Client: A glutamate on one helix of my target, a STAS/SEC14 domain-containing protein from Pontibacter, stands out as a charge among nonpolar and aromatic neighbors. I have a 77-residue minibinder modelled against that surface.

The target sequence is: MRTKTFEKVLDSEYVTIRHCPDERLLWNEWKGAIPSGKLRAAVRFASEYVAANNIELILADFSRMHAPSREDQVWIARTGARILQHSKLRKVANLTSSDIFGQIALETIYDIAAETPLPCEVRNFISEQSAAEWLYSKER

The starting binder is: MKKGKKKVELEVELIKDEKGEELFEIRVKSKNNEFYMYIPDPKSLLKFLEYHEKNKDIKWLNEDISFEELKKLLKEL

Backbone model:
Amino acid sequence: MRTKTFEKVLDSEYVTIRHCPDERLLWNEWKGAIPSGKLRAAVRFASEYVAANNIELILADFSRMHAPSREDQVWIARTGARILQHSKLRKVANLTSSDIFGQIALETIYDIAAETPLPCEVRNFISEQSAAEWLYSKER
Amino acid sequence: MKKGKKKVELEVELIKDEKGEELFEIRVKSKNNEFYMYIPDPKSLLKFLEYHEKNKDIKWLNEDISFEELKKLLKEL
Repeated sequence: MRTKTFEKVLDSEYVTIRHCPDERLLWNEWKGAIPSGKLRAAVRFASEYVAANNIELILADFSRMHAPSREDQVWIARTGARILQHSKLRKVANLTSSDIFGQIALETIYDIAAETPLPCEVRNFISEQSAAEWLYSKER
Repeated sequence: MKKGKKKVELEVELIKDEKGEELFEIRVKSKNNEFYMYIPDPKSLLKFLEYHEKNKDIKWLNEDISFEELKKLLKEL
């Protein structure tokens, strides 16, 4: 990840979203306890960016983010899935922390999102190196 | 659709990370998804298992240790 050329396309206190056009890759870093309105706006922006820019790969870094509320988890899952279902997205690597409530929130989000057929595979990692290796592998 | 508890299949393995430190890897398979979760310590793993016991219909996949035996071991640590 660090050797690629990225453009920041969103940069706030809570989230930094970077695009590597050459790799059709989005690198999203989420931080802290994000207020609901800001969280929903950033998720919508990121999802729409993926669809509009033919993004194929996402590295979503949640390792410094506090788990969102159950209400926000449901909203994220449904809004994200609706926008992404017809996108070019192939792989999403989630980078997680040891916080089990954050990991359970992610499980819940993807279980709800999977009620909509999505074009991508999703895997969770604790190591950025492992996530990058999978994202760029010839595996599905 | 009204529902009871959603079904999940769980399998737990003790692995080592890049630094050689122990880490629990949990494979979580639901109707629509398969995830790997990584939990660094026994108390956190116990909380994860207790959350799923309360909220999910668990199919336990480990053959070498039962779900209840693992919880008992984790409580003693």

Consultant: That glutamate is target E107, met by binder H52 and K56. Nearby, the binder's first helix covers target I100 and I104, and its third strand runs past target Y110. All structures and effects here come from prediction, so real binding may differ. Each binder mutant is compared with the reference, meaning the best design so far.

Client: What does F35Y do, in the third strand?

Consultant: Its predicted effect is negative. F35 lies against target E107, Y110 and V122, whereas the tyrosine mutant has no reliable placement. The added hydroxyl may be hard to accommodate in this partly nonpolar spot.

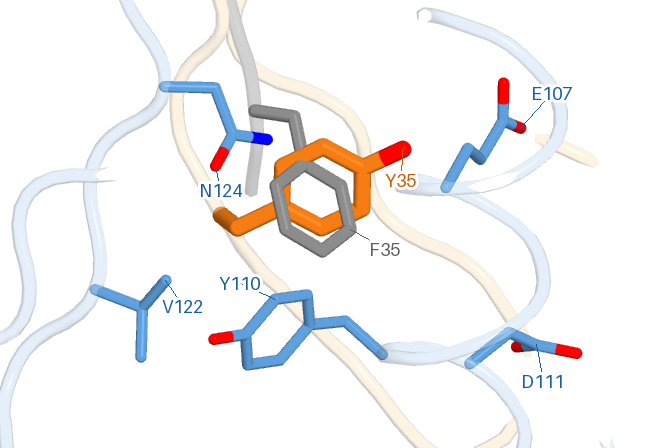
F35Y is shown near target E107, Y110 and V122, with the old side chain gray, the new one orange and target residues blue. Only one of the repeated predictions is pictured each time, with dashes for its possible hydrogen bonds; some don't hold up in repeat predictions, and the text doesn't count them.

Client: And I39P, in the loop after that strand?

Consultant: This is computed to be strongly favorable, and it becomes the reference. Proline keeps isoleucine's contact with target I100. Elsewhere, binder E18 gains a hydrogen bond to target S130, the Y36 backbone bonds to target N124, and K47 reaches target F101. Proline restricts the backbone, so it may hold the loop in a shape that seats its surroundings better.

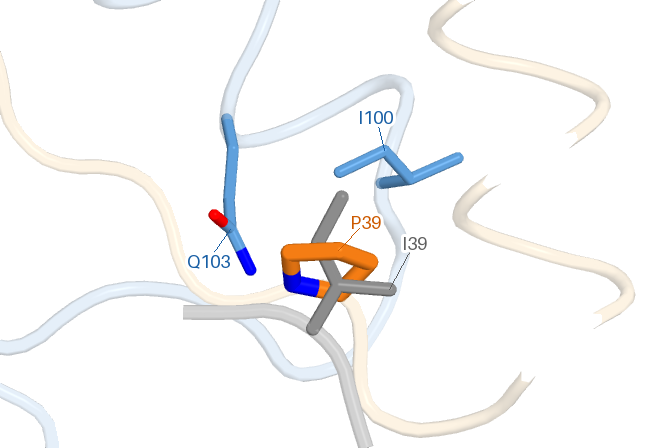
I39P is shown beside target I100 and Q103.

Client: What about M37F, in the third strand?

Consultant: The predicted effect is strongly negative. Methionine touches target Q103, I104 and E107. Phenylalanine keeps Q103 and E107 but misses I104, while binder K6 picks up target D111. The rigid ring may fit these surroundings less well than a flexible chain.

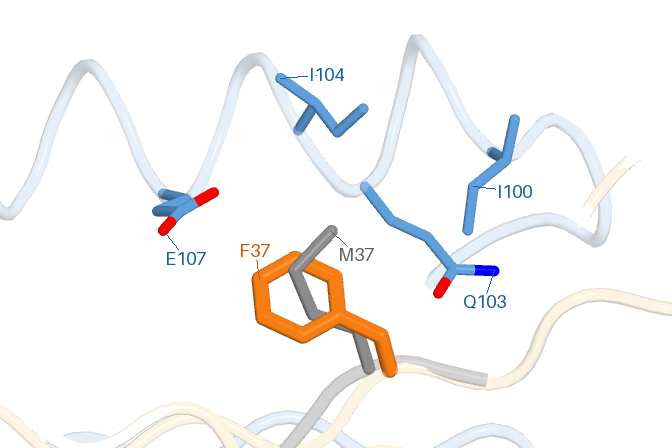
M37F is shown with target I100, Q103, I104 and E107.

Client: Suppose loop mutation E18W comes with F35M and M37P.

Consultant: Together they are computed to be highly unfavorable. No dependable complex is predicted to replace the one where E18 bonds to target S130, F35 meets target Y110, V122 and N124, and M37 covers the helix around target I104. Proline can disrupt a strand, but the blame cannot be assigned to one mutation.

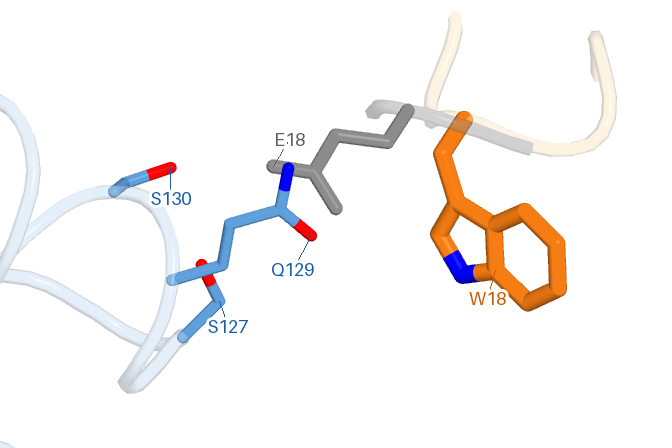
E18W is laid onto the earlier design's pose near target S127, Q129 and S130.

Client: How about E18Y with N33Q in the third strand and Y51F in the first helix?

Consultant: That combination has a negative predicted effect. Y18 rests on target S127 in place of the hydrogen bond to S130. Q33 touches target Y110 without asparagine's bond to its backbone, and F51 still covers target I104. Trading hydrogen bonds for simple packing may cost something, though no mutation is isolated.

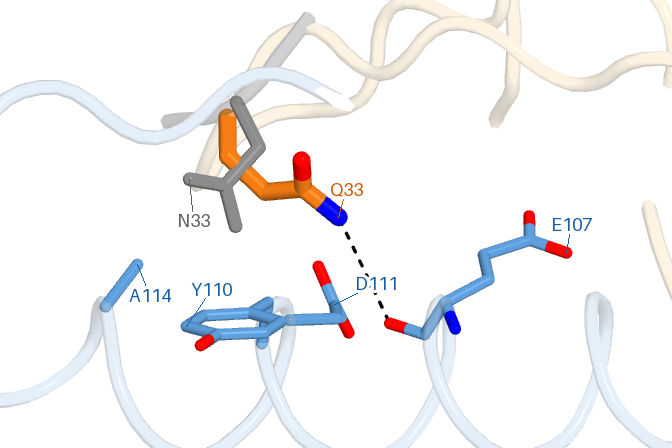
N33Q is shown near target Y110, D111 and A114.

Client: What happens with P39Q?

Consultant: It is computed to be very unfavorable. Glutamine gives up target I100 for a hydrogen bond to target Q103. Binder S44 also leaves I100, and both F35 and the Y36 backbone lose target N124. A flexible polar residue seems to unsettle the loop and adjoining strand more than the new bond repays.

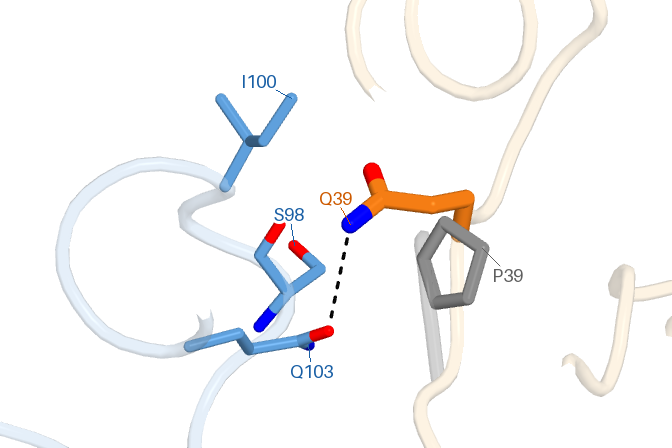
P39Q is shown with target S98, I100 and Q103.

Client: And loop mutation N32T, combined with M37L and P39A?

Consultant: The predicted effect is about neutral, so the reference stays. T32 still touches target A114, L37 keeps only target Q103, and A39 has no lasting contact. Other packing is lost at target I100, F101 and I104 and gained at D111, N124 and Q103. These shifts may cancel out.

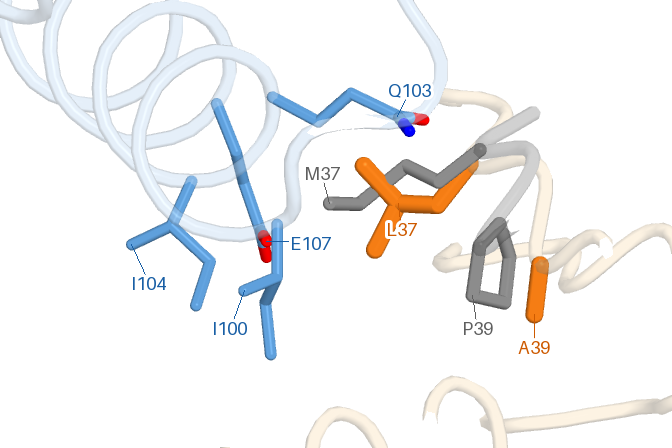
M37L and P39A are shown near target I100, Q103, I104 and E107.

Client: What about F35M and Y36D in the strand, with K47I in the first helix?

Consultant: Here the predicted effect is positive, and all three enter the reference. I47 covers target I100 as well as F101, which lysine already touched. M35 keeps only target Y110, and D36 preserves the backbone bond to target N124. Binder Y38 gains N124, while N33 loses its bond to target Y110 and H52 leaves target I104. Isoleucine plausibly suits the nonpolar patch better than lysine, but the credit belongs to the set.

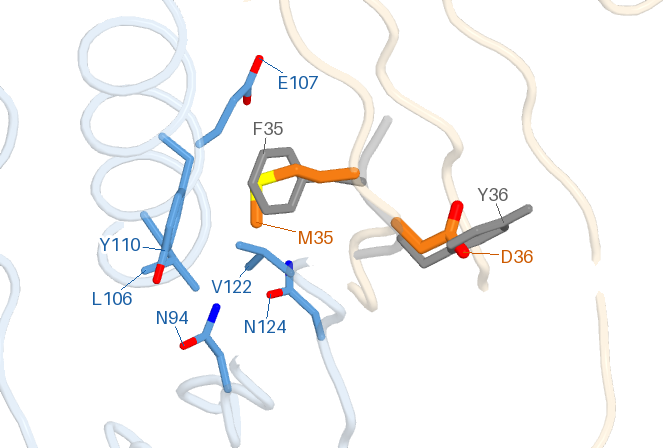
F35M and Y36D are shown with target Y110, V122 and N124.

Client: What if P39I restores the original loop residue?

Consultant: It is computed to make little difference, and proline stays. Both residues touch target I100, although binder M37 loses target E107. Proline's earlier advantage seems to depend on its surroundings, perhaps because I47 now helps cover I100.

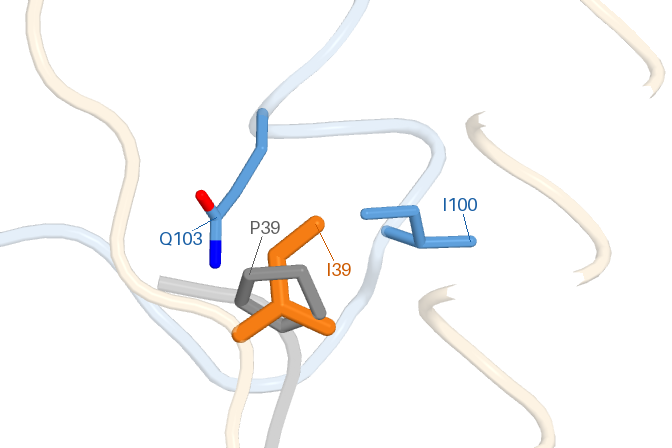
P39I is shown beside target I100 and Q103.

Client: And Y38F, next to it?

Consultant: The predicted effect is essentially nil. Phenylalanine keeps the backbone bond to target Q103 and the packing on N124 and I126, and adds target F125. Binder E18 loses its bond to target S130. The tyrosine hydroxyl appears dispensable.

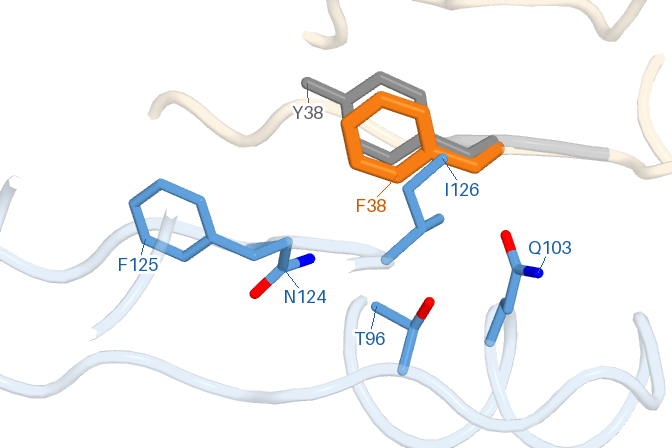
Y38F is shown with target Q103, N124, F125 and I126.

Client: How does N33H fare?

Consultant: It is computed to be roughly neutral. Histidine lies against target Y110, D111 and A114, just as asparagine does. Binder K6 gains a salt bridge to target E115 and M35 reaches target N124, without a clear benefit.

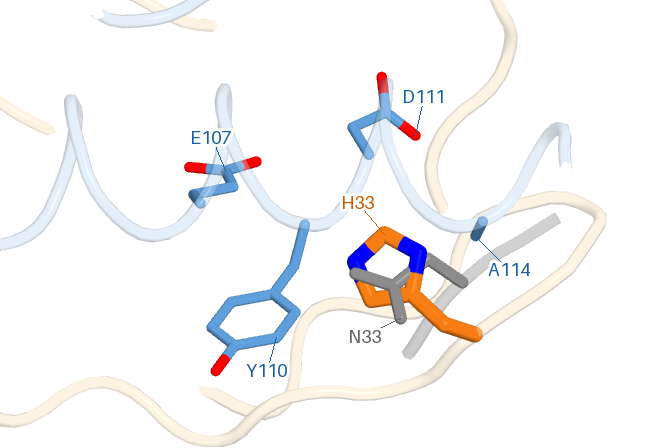
N33H is shown near target Y110, D111 and A114.

Client: What does E18L do?

Consultant: Again the predicted effect is negligible. Glutamate hydrogen-bonds to target S127 and S130, including the S130 backbone, while leucine finds no consistent partner. Those bonds probably add little, as is common where water competes for polar groups.

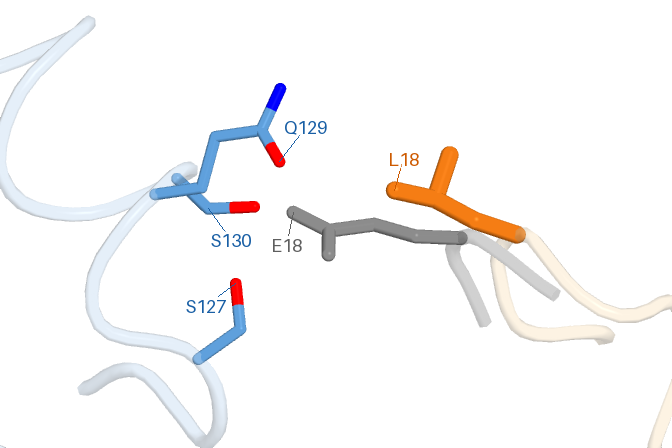
E18L is shown near target S127, Q129 and S130.

Client: And D17M, in the first strand?

Consultant: That has a large negative predicted effect. Aspartate only grazes target I126, and methionine makes no stable contact. Binder E18 loses its bonds to target S127 and S130, but E18L sheds those harmlessly, so the contacts do not explain this. Aspartate might help shape the binder's own turn.

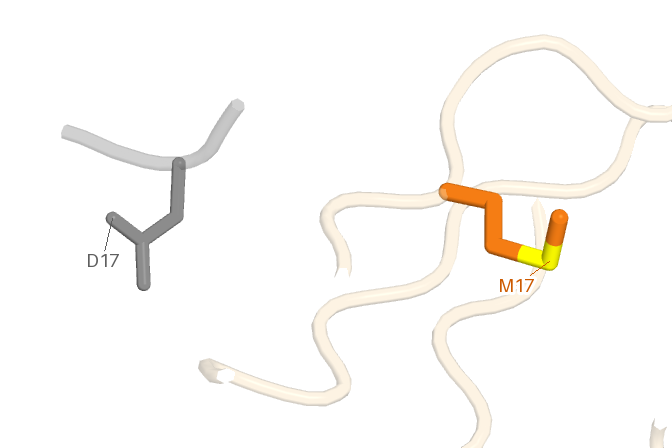
D17M is shown with the old binder laid onto the new pose, with no target residue close enough to draw.

Client: Take loop mutation P40Q together with Y51E and H52N in the first helix.

Consultant: They are computed to be strongly unfavorable, and the binder's position becomes uncertain. In the reference, P40 skims target S98 and Q103, Y51 covers target I104, and H52 both packs against and hydrogen-bonds to target E107. Putting a negative charge near I104 and E107 could hurt, but the three effects are entangled.

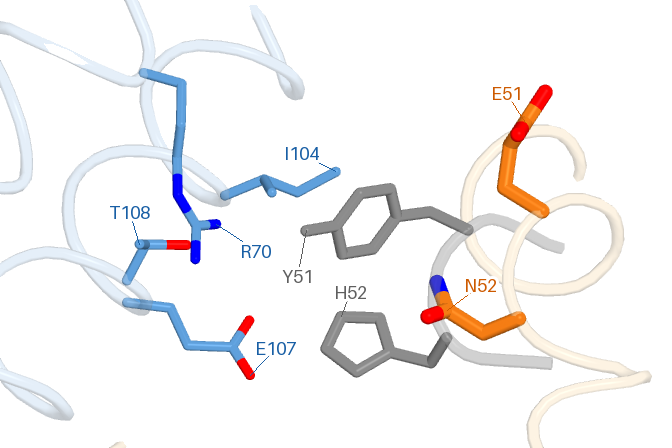
H52N and Y51E are laid onto the earlier design's pose near target R70, I104, E107 and T108.

Client: What about P39V?

Consultant: Its predicted effect is negative. Valine still touches target I100, but binder S44 no longer does. Since isoleucine is tolerated, being nonpolar is apparently not enough, and the contacts leave the difference largely unexplained.

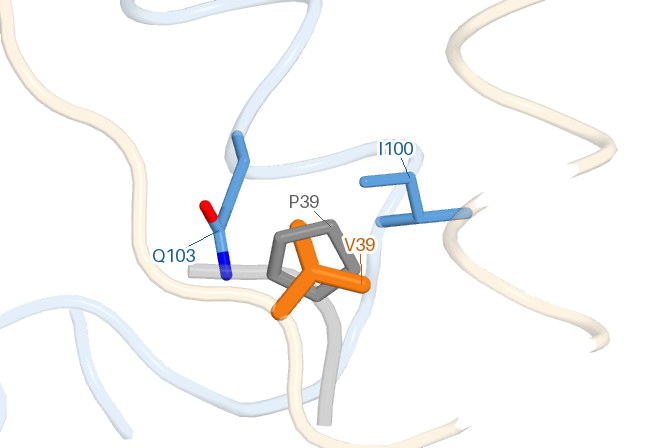
P39V is shown beside target I100 and Q103.

Client: And H52N by itself?

Consultant: It is computed to be very unfavorable, with no trustworthy pose. Histidine offers target E107 both a hydrogen bond and a ring to lean on. Asparagine can donate hydrogen bonds too, but probably lacks the reach and surface. This mutation could suffice to explain the loss in the triple mutant containing it.

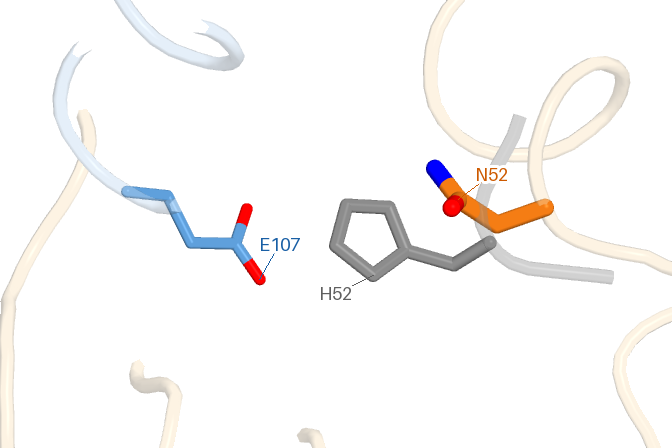
H52N is laid onto the earlier design's pose beside target E107.

Client: What does M37F do in the current reference?

Consultant: This time the predicted effect is positive, and F37 is carried forward. Both side chains touch target Q103 and E107. Methionine here already lacks the target I104 contact, so the ring no longer sacrifices it. F35M, Y36D and K47I have arrived since the earlier comparison, and the slimmer M35 may leave room for a ring, though that is an inference.

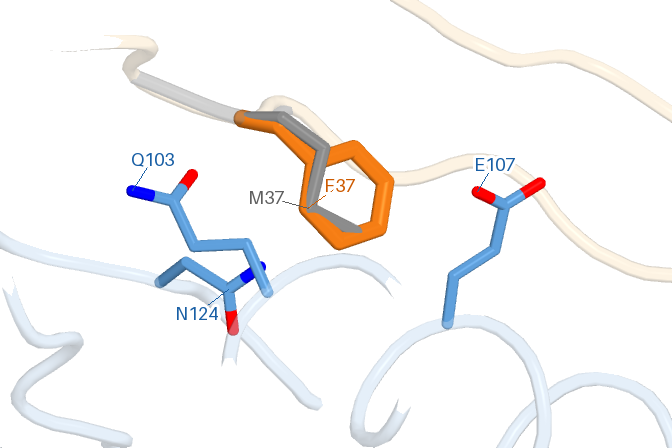
M37F is shown with target Q103, E107 and N124.

Client: And F37T?

Consultant: That mutant is computed to be highly unfavorable. Phenylalanine spans target Q103 and E107, while threonine yields no convincing complex. A short polar side chain probably cannot fill the space against the target helix.

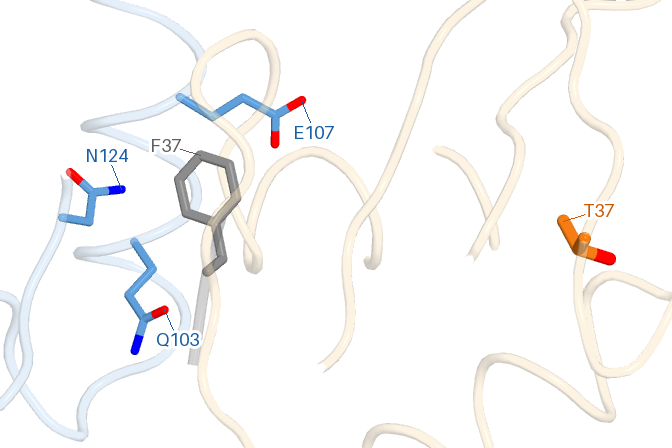
F37T is laid onto the earlier design's pose near target Q103, E107 and N124.

Client: What about K6L, in the loop near the binder's N-terminus?

Consultant: The predicted effect is sharply negative. Lysine forms a salt bridge with target D111, which leucine merely brushes. Binder N33 and Y51 gain hydrogen bonds to target Y110 and T108, and Y38 reaches target F125, while E18 loses its bond to target S130 and P40 leaves target S98. This acidic edge seems to prefer a positive charge.

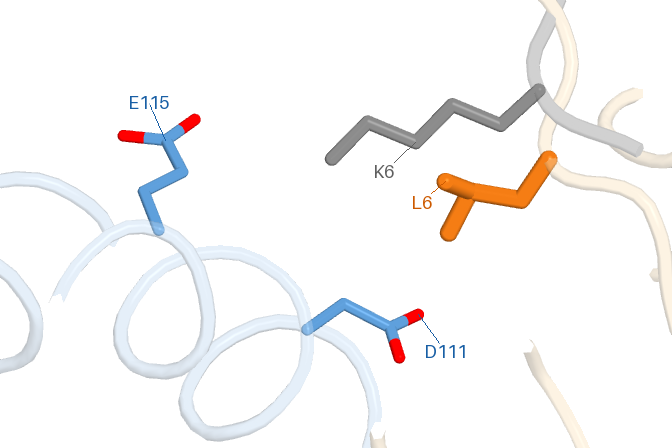
K6L is shown near target D111 and E115.

Client: Which design comes out best overall?

Consultant: The one carrying F35M, Y36D, M37F, I39P and K47I. It is computed to be much more favorable than the start, with a confidently predicted interface.

Its sequence is: MKKGKKKVELEVELIKDEKGEELFEIRVKSKNNEMDFYPPDPKSLLIFLEYHEKNKDIKWLNEDISFEELKKLLKEL

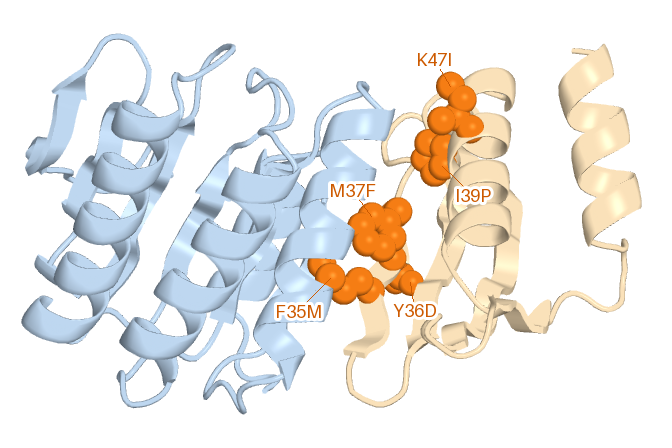
The whole final complex is shown with the target pale blue, the binder pale orange and the side chains that differ from the start as orange spheres.

Client: So what does this target want from a binder?

Consultant: The predictions favor nonpolar cover for target I100, F101 and I104, supplied by binder P39, I47, F48 and Y51. They favor histidine at 52 against target E107, with K56 alongside, and lysine at 6 facing target D111. Position 37 suits a sizable nonpolar side chain over target Q103 and E107, with phenylalanine preferred only in the design carrying M35, D36 and I47. M35 rests on target Y110, and the backbones at 36 and 38 bond to target N124 and Q103. Binder positions 18, 33 and 38 tolerate some substitution.

The predictions argue against tyrosine at 35, threonine at 37, glutamine or valine at 39, asparagine at 52 and leucine at 6. They also favor keeping D17 over methionine, even though it hardly meets the target.